Substitutions in a minibinder against a squalene cyclase domain protein

The chemical problem at this site was to fit a surface rich in tyrosines and other aromatic residues while also satisfying their polar neighbours and loops that carry both kinds of charge. Any polar group that gives up water on such a surface needs a partner in return. The target was a squalene cyclase C-terminal domain-containing protein from Planctomycetia, possibly a single domain of it, and the binder was a helical miniprotein of 69 residues.

Target sequence: MKAARIGLTTLLLLTPGFAATAHAQAAAVEAAAETADRAAVIADGIEYLRTAGQAADGTFTIQAGPGLTALALTALLRNDVPLDDPMVVKGFKALEGFVKPDGGIYGNGRIKNYETCVAILAFTEANADKRYDKIIADANKFVRGLQYGVAAGQEDQSNVWYGGVGYGGPERPDLSNTSYLIDALKAVDAPDDDEAIQRALVFVSRCQNLKSEYNETEFAGKVNDGGFFYVIPTEKVDPSEDESYTADGGLRSYGSMTYAGFKSLVYAGLTKEDPRVKAALEWIGKNYSVTENPGQGSAGLYYYYNTFGSALDAANLDAVVDAAGKSHDWRADLTAALAKQQNDDGSWANANRQWFENDKNLATSFALLALSHCNDETK

Starting binder: MKKISKKQLKYLGEFFMQIDGQDAQYLIDLARRGDVDKSEMRDNDVSEEFLEALKEVLERHGVVVDENE

Folding the sequences together gives this model.
Amino acid sequence: MKAARIGLTTLLLLTPGFAATAHAQAAAVEAAAETADRAAVIADGIEYLRTAGQAADGTFTIQAGPGLTALALTALLRNDVPLDDPMVVKGFKALEGFVKPDGGIYGNGRIKNYETCVAILAFTEANADKRYDKIIADANKFVRGLQYGVAAGQEDQSNVWYGGVGYGGPERPDLSNTSYLIDALKAVDAPDDDEAIQRALVFVSRCQNLKSEYNETEFAGKVNDGGFFYVIPTEKVDPSEDESYTADGGLRSYGSMTYAGFKSLVYAGLTKEDPRVKAALEWIGKNYSVTENPGQGSAGLYYYYNTFGSALDAANLDAVVDAAGKSHDWRADLTAALAKQQNDDGSWANANRQWFENDKNLATSFALLALSHCNDETK
Amino acid sequence: MKKISKKQLKYLGEFFMQIDGQDAQYLIDLARRGDVDKSEMRDNDVSEEFLEALKEVLERHGVVVDENE
């Protein structure tokens, strides 16, 4: 028995703020411990890129083209590595070497939309002193020119490619590269009602498993679960031969595409009152996971972590409420999952080689990008 | 089932390295249509382990590799 406890309890009853002060102090200690754990995980990942990841020429895994170098630089800057850090300086000198006369920023030209979009992300992070204004402006004009719907003969909005973009241009657009276009446009401060973003919304809406006035394709009502898929097929495929299809010819939704689609809706200015946003959030709650890419298992897991963090942060969500009504602190969950998966050398790698995420530079860059969203508080 | 050659698998493998871990359905679409471009690719070492992983993905999506080509 402690008489001091009884006395402190009596004092707390006389000063109601005393109990609130003690609870505030405990919450502050817990928050500081979480922040320190995340900071150590981030610091170890940065050190991996500095000491083992970066090549002598400043690139990261150059055989994958300059896109991975751009992703790595974006990850470093978003995690507060200074612009004058030798790794960052060397990396941007290498990336500057891929600027082309047409304004694109790319390697061999096969995937020039993708590479230019992620390069815009890197250069905008490095542009506080405006030294990259021309590079960014030229690249912005370049990627806008690649969207389906811009060139002559692409005006028909009933075409399922309308508003989309692929790896290299308007042909065979997909949700991932269309989402990267939107990310690049937002990075250059395009407003929600920007013509290119609103054009992209047409394509993005058709990638959603939701029958509505925004998706009248043959796929919209088959799965109808509010999630998203990668491409809108234009060719017949036997559903029994392709795991993307359900038995009745629907297209399966999965995690990484659903978060990419949801983020795209938010960036186009849609709110929780829009049926597309509501349906996406319902899918996210039903399929909440930090241990797999829902519907894809370990395939694209680190890409998934980045789209997961990016989308929830863009929507100003601190929690995901699941179908059972349970609230998930996704920043804490994502931090814990990535901390558990981190290798002893500070890197990440996916044991599933199918998606090139067995490359430590790629997986580490996506993990650091995902963690950068965990430092953002509710605004 | 669509068949592709071992040479086409290697071209897809090099392309797949460049797409930075994004969804492979674009590559499946290229393979299904036989639209595997022979355009100038660098002669990168694509590991046999990586090509086997890609082959497994393609098989789940109705594309098989003809091991005799």

All structures and outcomes here were computed, and none was tested experimentally. Each trial made substitutions in the baseline, meaning the best binder up to that point.

1. On this prediction, Gln22→Trp weakened binding. The glutamine, in the loop between the binder's first two helices, had lain among target Tyr114, Tyr167, Tyr180 and Tyr303 and hydrogen-bonded to Ser176. The variant could not be placed reliably, so I could only infer that the indole was too bulky or could not replace the amide's hydrogen bonding.

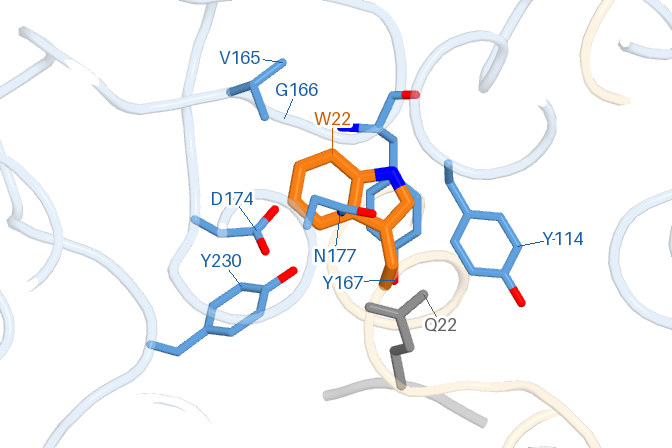
Gln22→Trp overlaid on the baseline pose near target Tyr114, Tyr167 and Asn177, with the old side chain gray, the new one orange and target residues blue. Dashes in these pictures mark polar contacts in a single prediction; only those that persist from model to model count as bonds in the text.

2. All told, the variant with Phe15→Leu and Asn44→Tyr was predicted to bind more weakly. Phe15, in helix 1, had rested against target Arg110 and Ile111, while the loop residue Asn44 only grazed target Gln63. No dependable pose emerged. Losing the flat ring beside the arginine was a plausible cost, but neither substitution was tested alone.

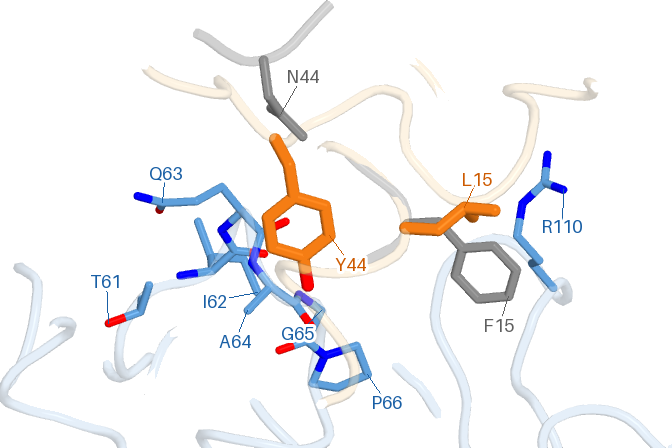
Phe15→Leu and Asn44→Tyr overlaid on the baseline pose, with target Gln63, Ala64 and Arg110.

3. For the variant combining Gln22→Tyr and Asp23→Phe, modelled binding was weaker than the baseline's. Asp23, next to Gln22 in the binder loop, had contacted target Tyr230 and Trp355 and hydrogen-bonded to Tyr254. The new rings had no trustworthy placement. Together with trial 1, this suggested that the aromatic pocket preferred smaller polar partners to more rings, although the two effects could not be separated.

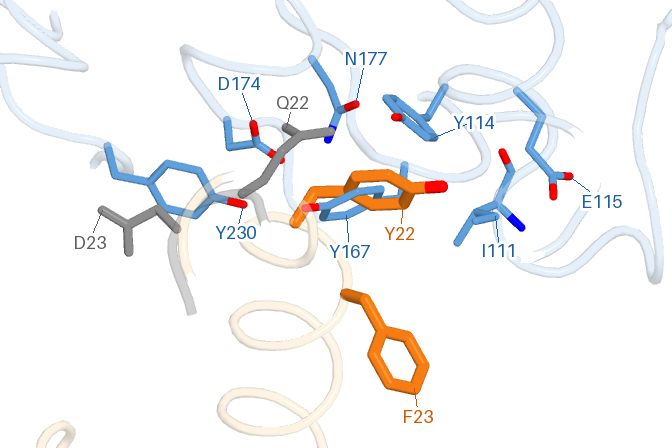
Gln22→Tyr and Asp23→Phe overlaid on the baseline pose, with target Tyr114, Tyr167 and Tyr230.

4. When Arg60→Asn was introduced into helix 3, predicted binding declined. The arginine had held target Glu243 through both a salt bridge and a backbone hydrogen bond, and had also hydrogen-bonded to Gln354. Asparagine is short and neutral, so it probably forfeited the side-chain interactions, though the modelled complex was too uncertain to show this.

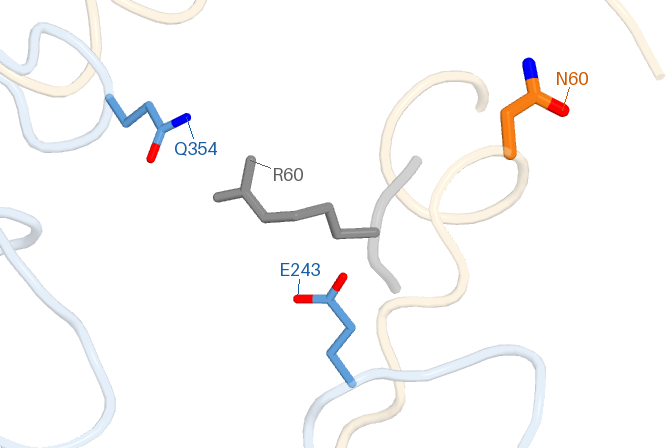
Arg60→Asn overlaid on the baseline pose, with target Glu243 and Gln354.

5. By this calculation, Ser39→Tyr made essentially no difference to binding. The serine sat in a binder loop without a consistent target contact. The tyrosine just brushed target Arg110, and neighbouring binder Glu40 gained a backbone hydrogen bond to the same arginine. These peripheral additions apparently counted for little, and the serine was retained.

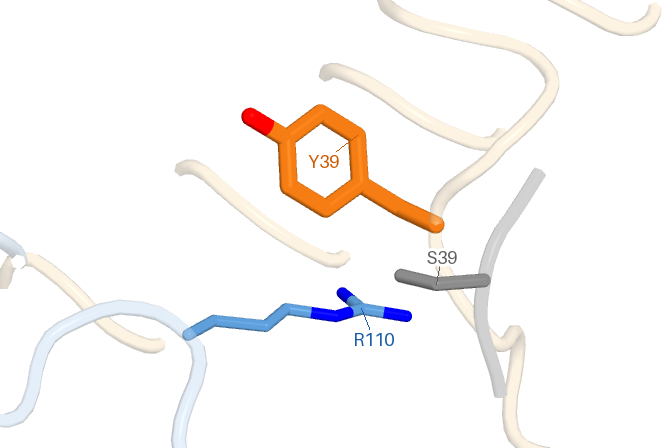
Ser39→Tyr beside target Arg110.

6. Overall, the variant with Phe16→Ile and Glu40→Asp was computed to bind more weakly. Phe16, in helix 1, had leaned on target Gln354 and Trp355, whereas the loop residue Glu40 scarcely reached target Asn108 and Arg110. It was tempting to blame the lost ring, but with paired substitutions and no reliable pose, either could have been responsible.

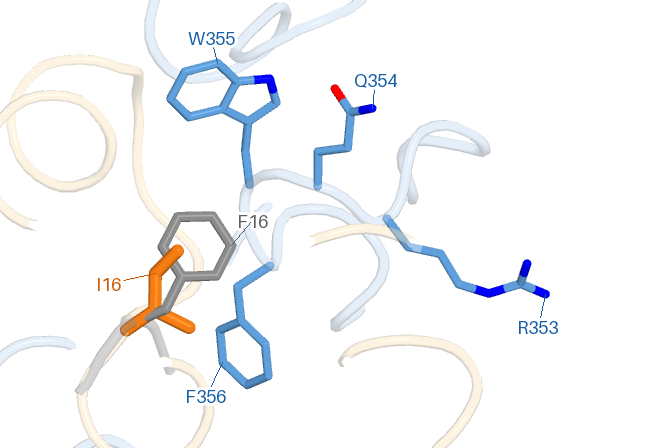
Phe16→Ile overlaid on the baseline pose, with target Arg353, Gln354, Trp355 and Phe356.

7. For the Gln18→Glu variant, predicted binding was on par with the baseline's. This helix 1 residue exchanged contact with target Ala64 for a hydrogen bond to Asn108 and a salt bridge to Arg110. Binder Ile19 also reached target Ile111 and binder Gln22 bonded to target Tyr180, while binder Tyr26 lost target Arg172. The gains may only have offset the losses and the cost of desolvating a charge. The substitution was not kept.

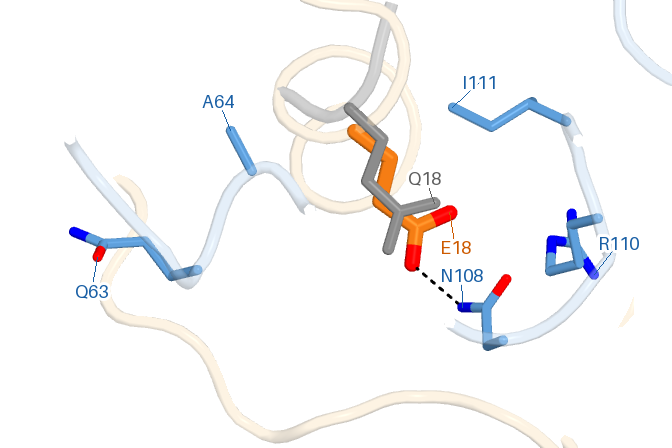
Gln18→Glu with target Ala64, Asn108 and Arg110.

8. When Asp35→Thr and His61→Asn were introduced together, modelled binding declined. Asp35, in a loop, had formed a salt bridge with target Arg172. His61, in helix 3, had lain along target Asp242, Glu243 and Ser244, hydrogen-bonding to the first and last. Losing either the charge or the imidazole's fit could have mattered, and the variant gave no credible pose to distinguish them.

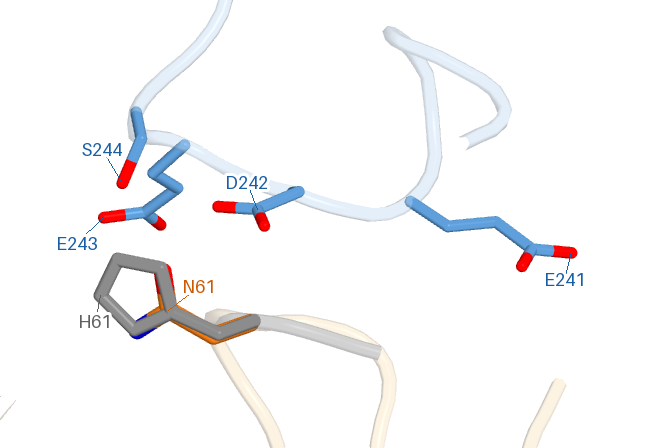
His61→Asn overlaid on the baseline pose, with target Asp242, Glu243 and Ser244.

9. On this prediction, Met17→Tyr left binding about the same. The helix 1 methionine had touched target Phe356, and the tyrosine lay against target Gln63 instead. Binder Gln18 picked up target Ile111, while binder Tyr26 again lost target Arg172. It looked like an even trade of contacts, and the methionine stayed.

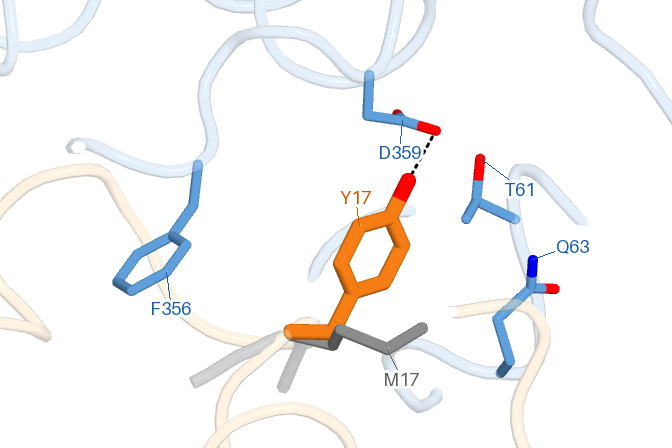
Met17→Tyr with target Gln63 and Phe356.

10. All told, the variant with Glu40→Asp alone was predicted to bind more weakly. Its placement was unreliable, and the glutamate's marginal contacts with target Asn108 and Arg110 did not explain why removing one methylene should matter. The result did mean that the decline in trial 6 could not be pinned on Phe16→Ile.

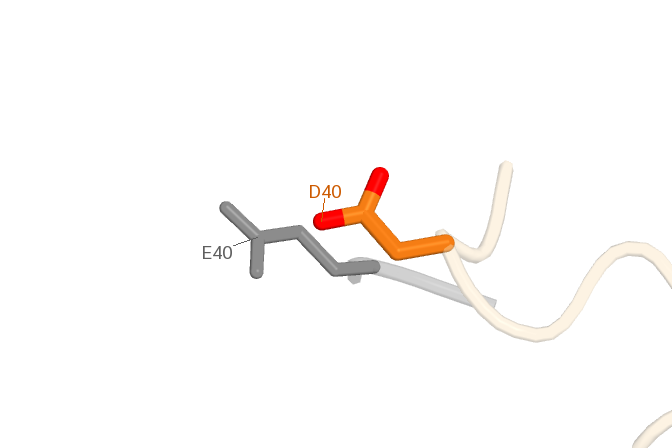
Glu40→Asp overlaid on the baseline pose, with no target residue near enough to draw.

11. For the Ala24→Pro variant, computed binding was far stronger than the baseline's. Both residues sat against target Trp355 at the start of helix 2. The new contacts appeared at binder Gln22, which gained hydrogen bonds to target Tyr167 and Asn177 and packing against Ser176. Proline restricts the backbone and is well tolerated at the start of a helix, so it may have steadied the preceding loop in a shape that suited the pocket. This variant became the baseline.

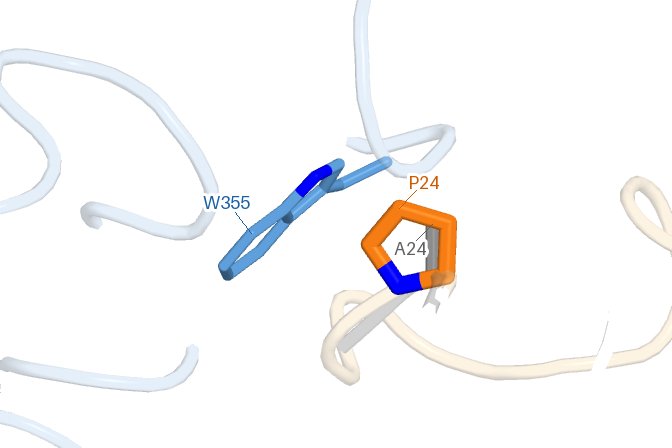
Ala24→Pro beside target Trp355.

12. When Arg33→Lys was introduced into the new baseline, predicted binding declined. Both side chains, on helix 2, lay against target Arg172 despite the like charge. The lysine made a salt bridge to target Glu235 that the arginine lacked in this baseline, but binder Asp20 lost contact with target Leu362. The local contacts offered no clear explanation, and the arginine was retained.

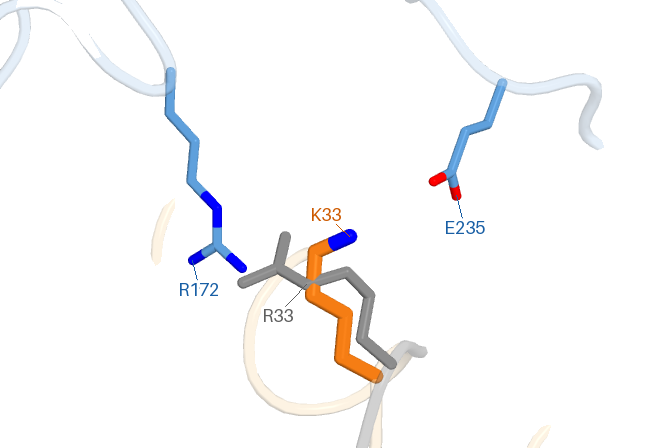
Arg33→Lys with target Arg172 and Glu235.

13. By this calculation, Phe16→Gln together with Asp20→Asn made binding far stronger. Gln16 preserved the contact with target Trp355 and added a hydrogen bond to its backbone. In the loop after helix 1, Asp20 had hydrogen-bonded to target Tyr114 and Tyr180 and touched Leu362 and Phe366. Asn20 kept only Tyr114 of these, but settled against Leu68 and bonded to the backbone of Ala64 and Leu68. Binder Met17 gained target Ala64, and binder Gln22 gained packing with target Tyr114 and Tyr180 while giving up packing with Ser176 and bonds to Asn177 and Tyr230. Amides can donate as well as accept hydrogen bonds and cost less to bury than a carboxylate, which may explain the gain, though neither substitution could be credited alone. Both were kept.

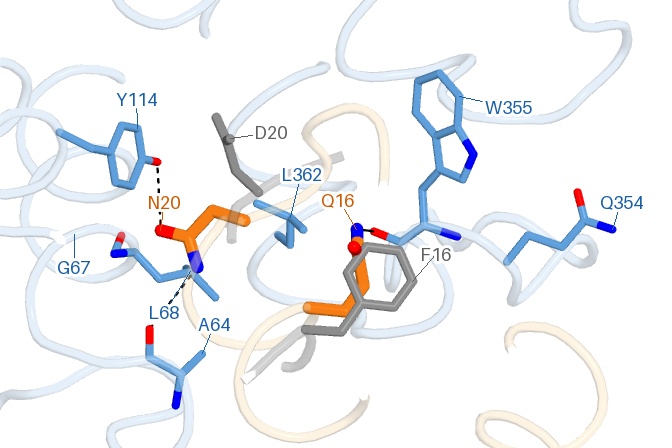
Phe16→Gln and Asp20→Asn with target Ala64, Leu68, Tyr114 and Trp355.

The best design overall carried Phe16→Gln, Asp20→Asn and Ala24→Pro. Its interface was modelled with confidence, and its predicted binding was far stronger than that of the starting binder.

Final binder: MKKISKKQLKYLGEFQMQINGQDPQYLIDLARRGDVDKSEMRDNDVSEEFLEALKEVLERHGVVVDENE

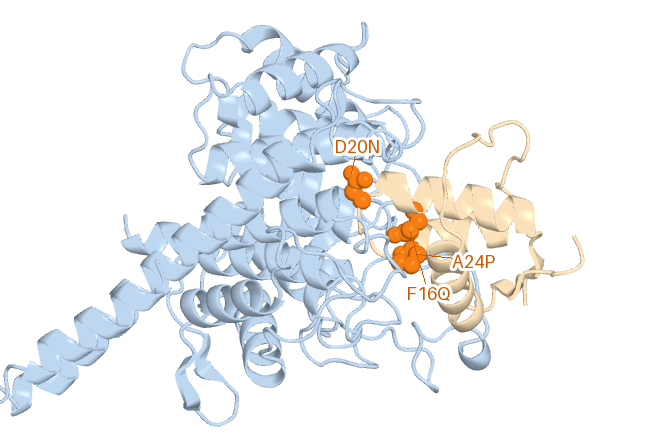
The whole final complex, with the target pale blue, the binder pale orange and the side chains from Phe16→Gln, Asp20→Asn and Ala24→Pro as orange spheres.

For this target, the predictions favored a compact polar loop set among the tyrosines, with neutral amides at binder positions 20 and 22, Asp23 bonded to target Tyr254, and proline at position 24 against target Trp355. On helix 1, they favored Gln16, in combination with Asn20, reaching the target backbone. Binder Phe15, Met17 and Ile19 supplied the surrounding nonpolar contacts, and positions 17 and 18 each tolerated the one alternative tried. On helix 3, the preferred design kept a long cation at position 60 and a hydrogen-bonding histidine at 61 facing the target's acidic loop.

The predictions disfavored large aromatics at binder position 22, asparagine at 60, and even the conservative Arg33→Lys and Glu40→Asp, while the evidence for preserving Phe15, Asp23, Asp35 and His61 came only from paired substitutions. New salt bridges at the edge of the site brought no predicted benefit. The large gains came with reorganized hydrogen bonding in and around the binder's central loop.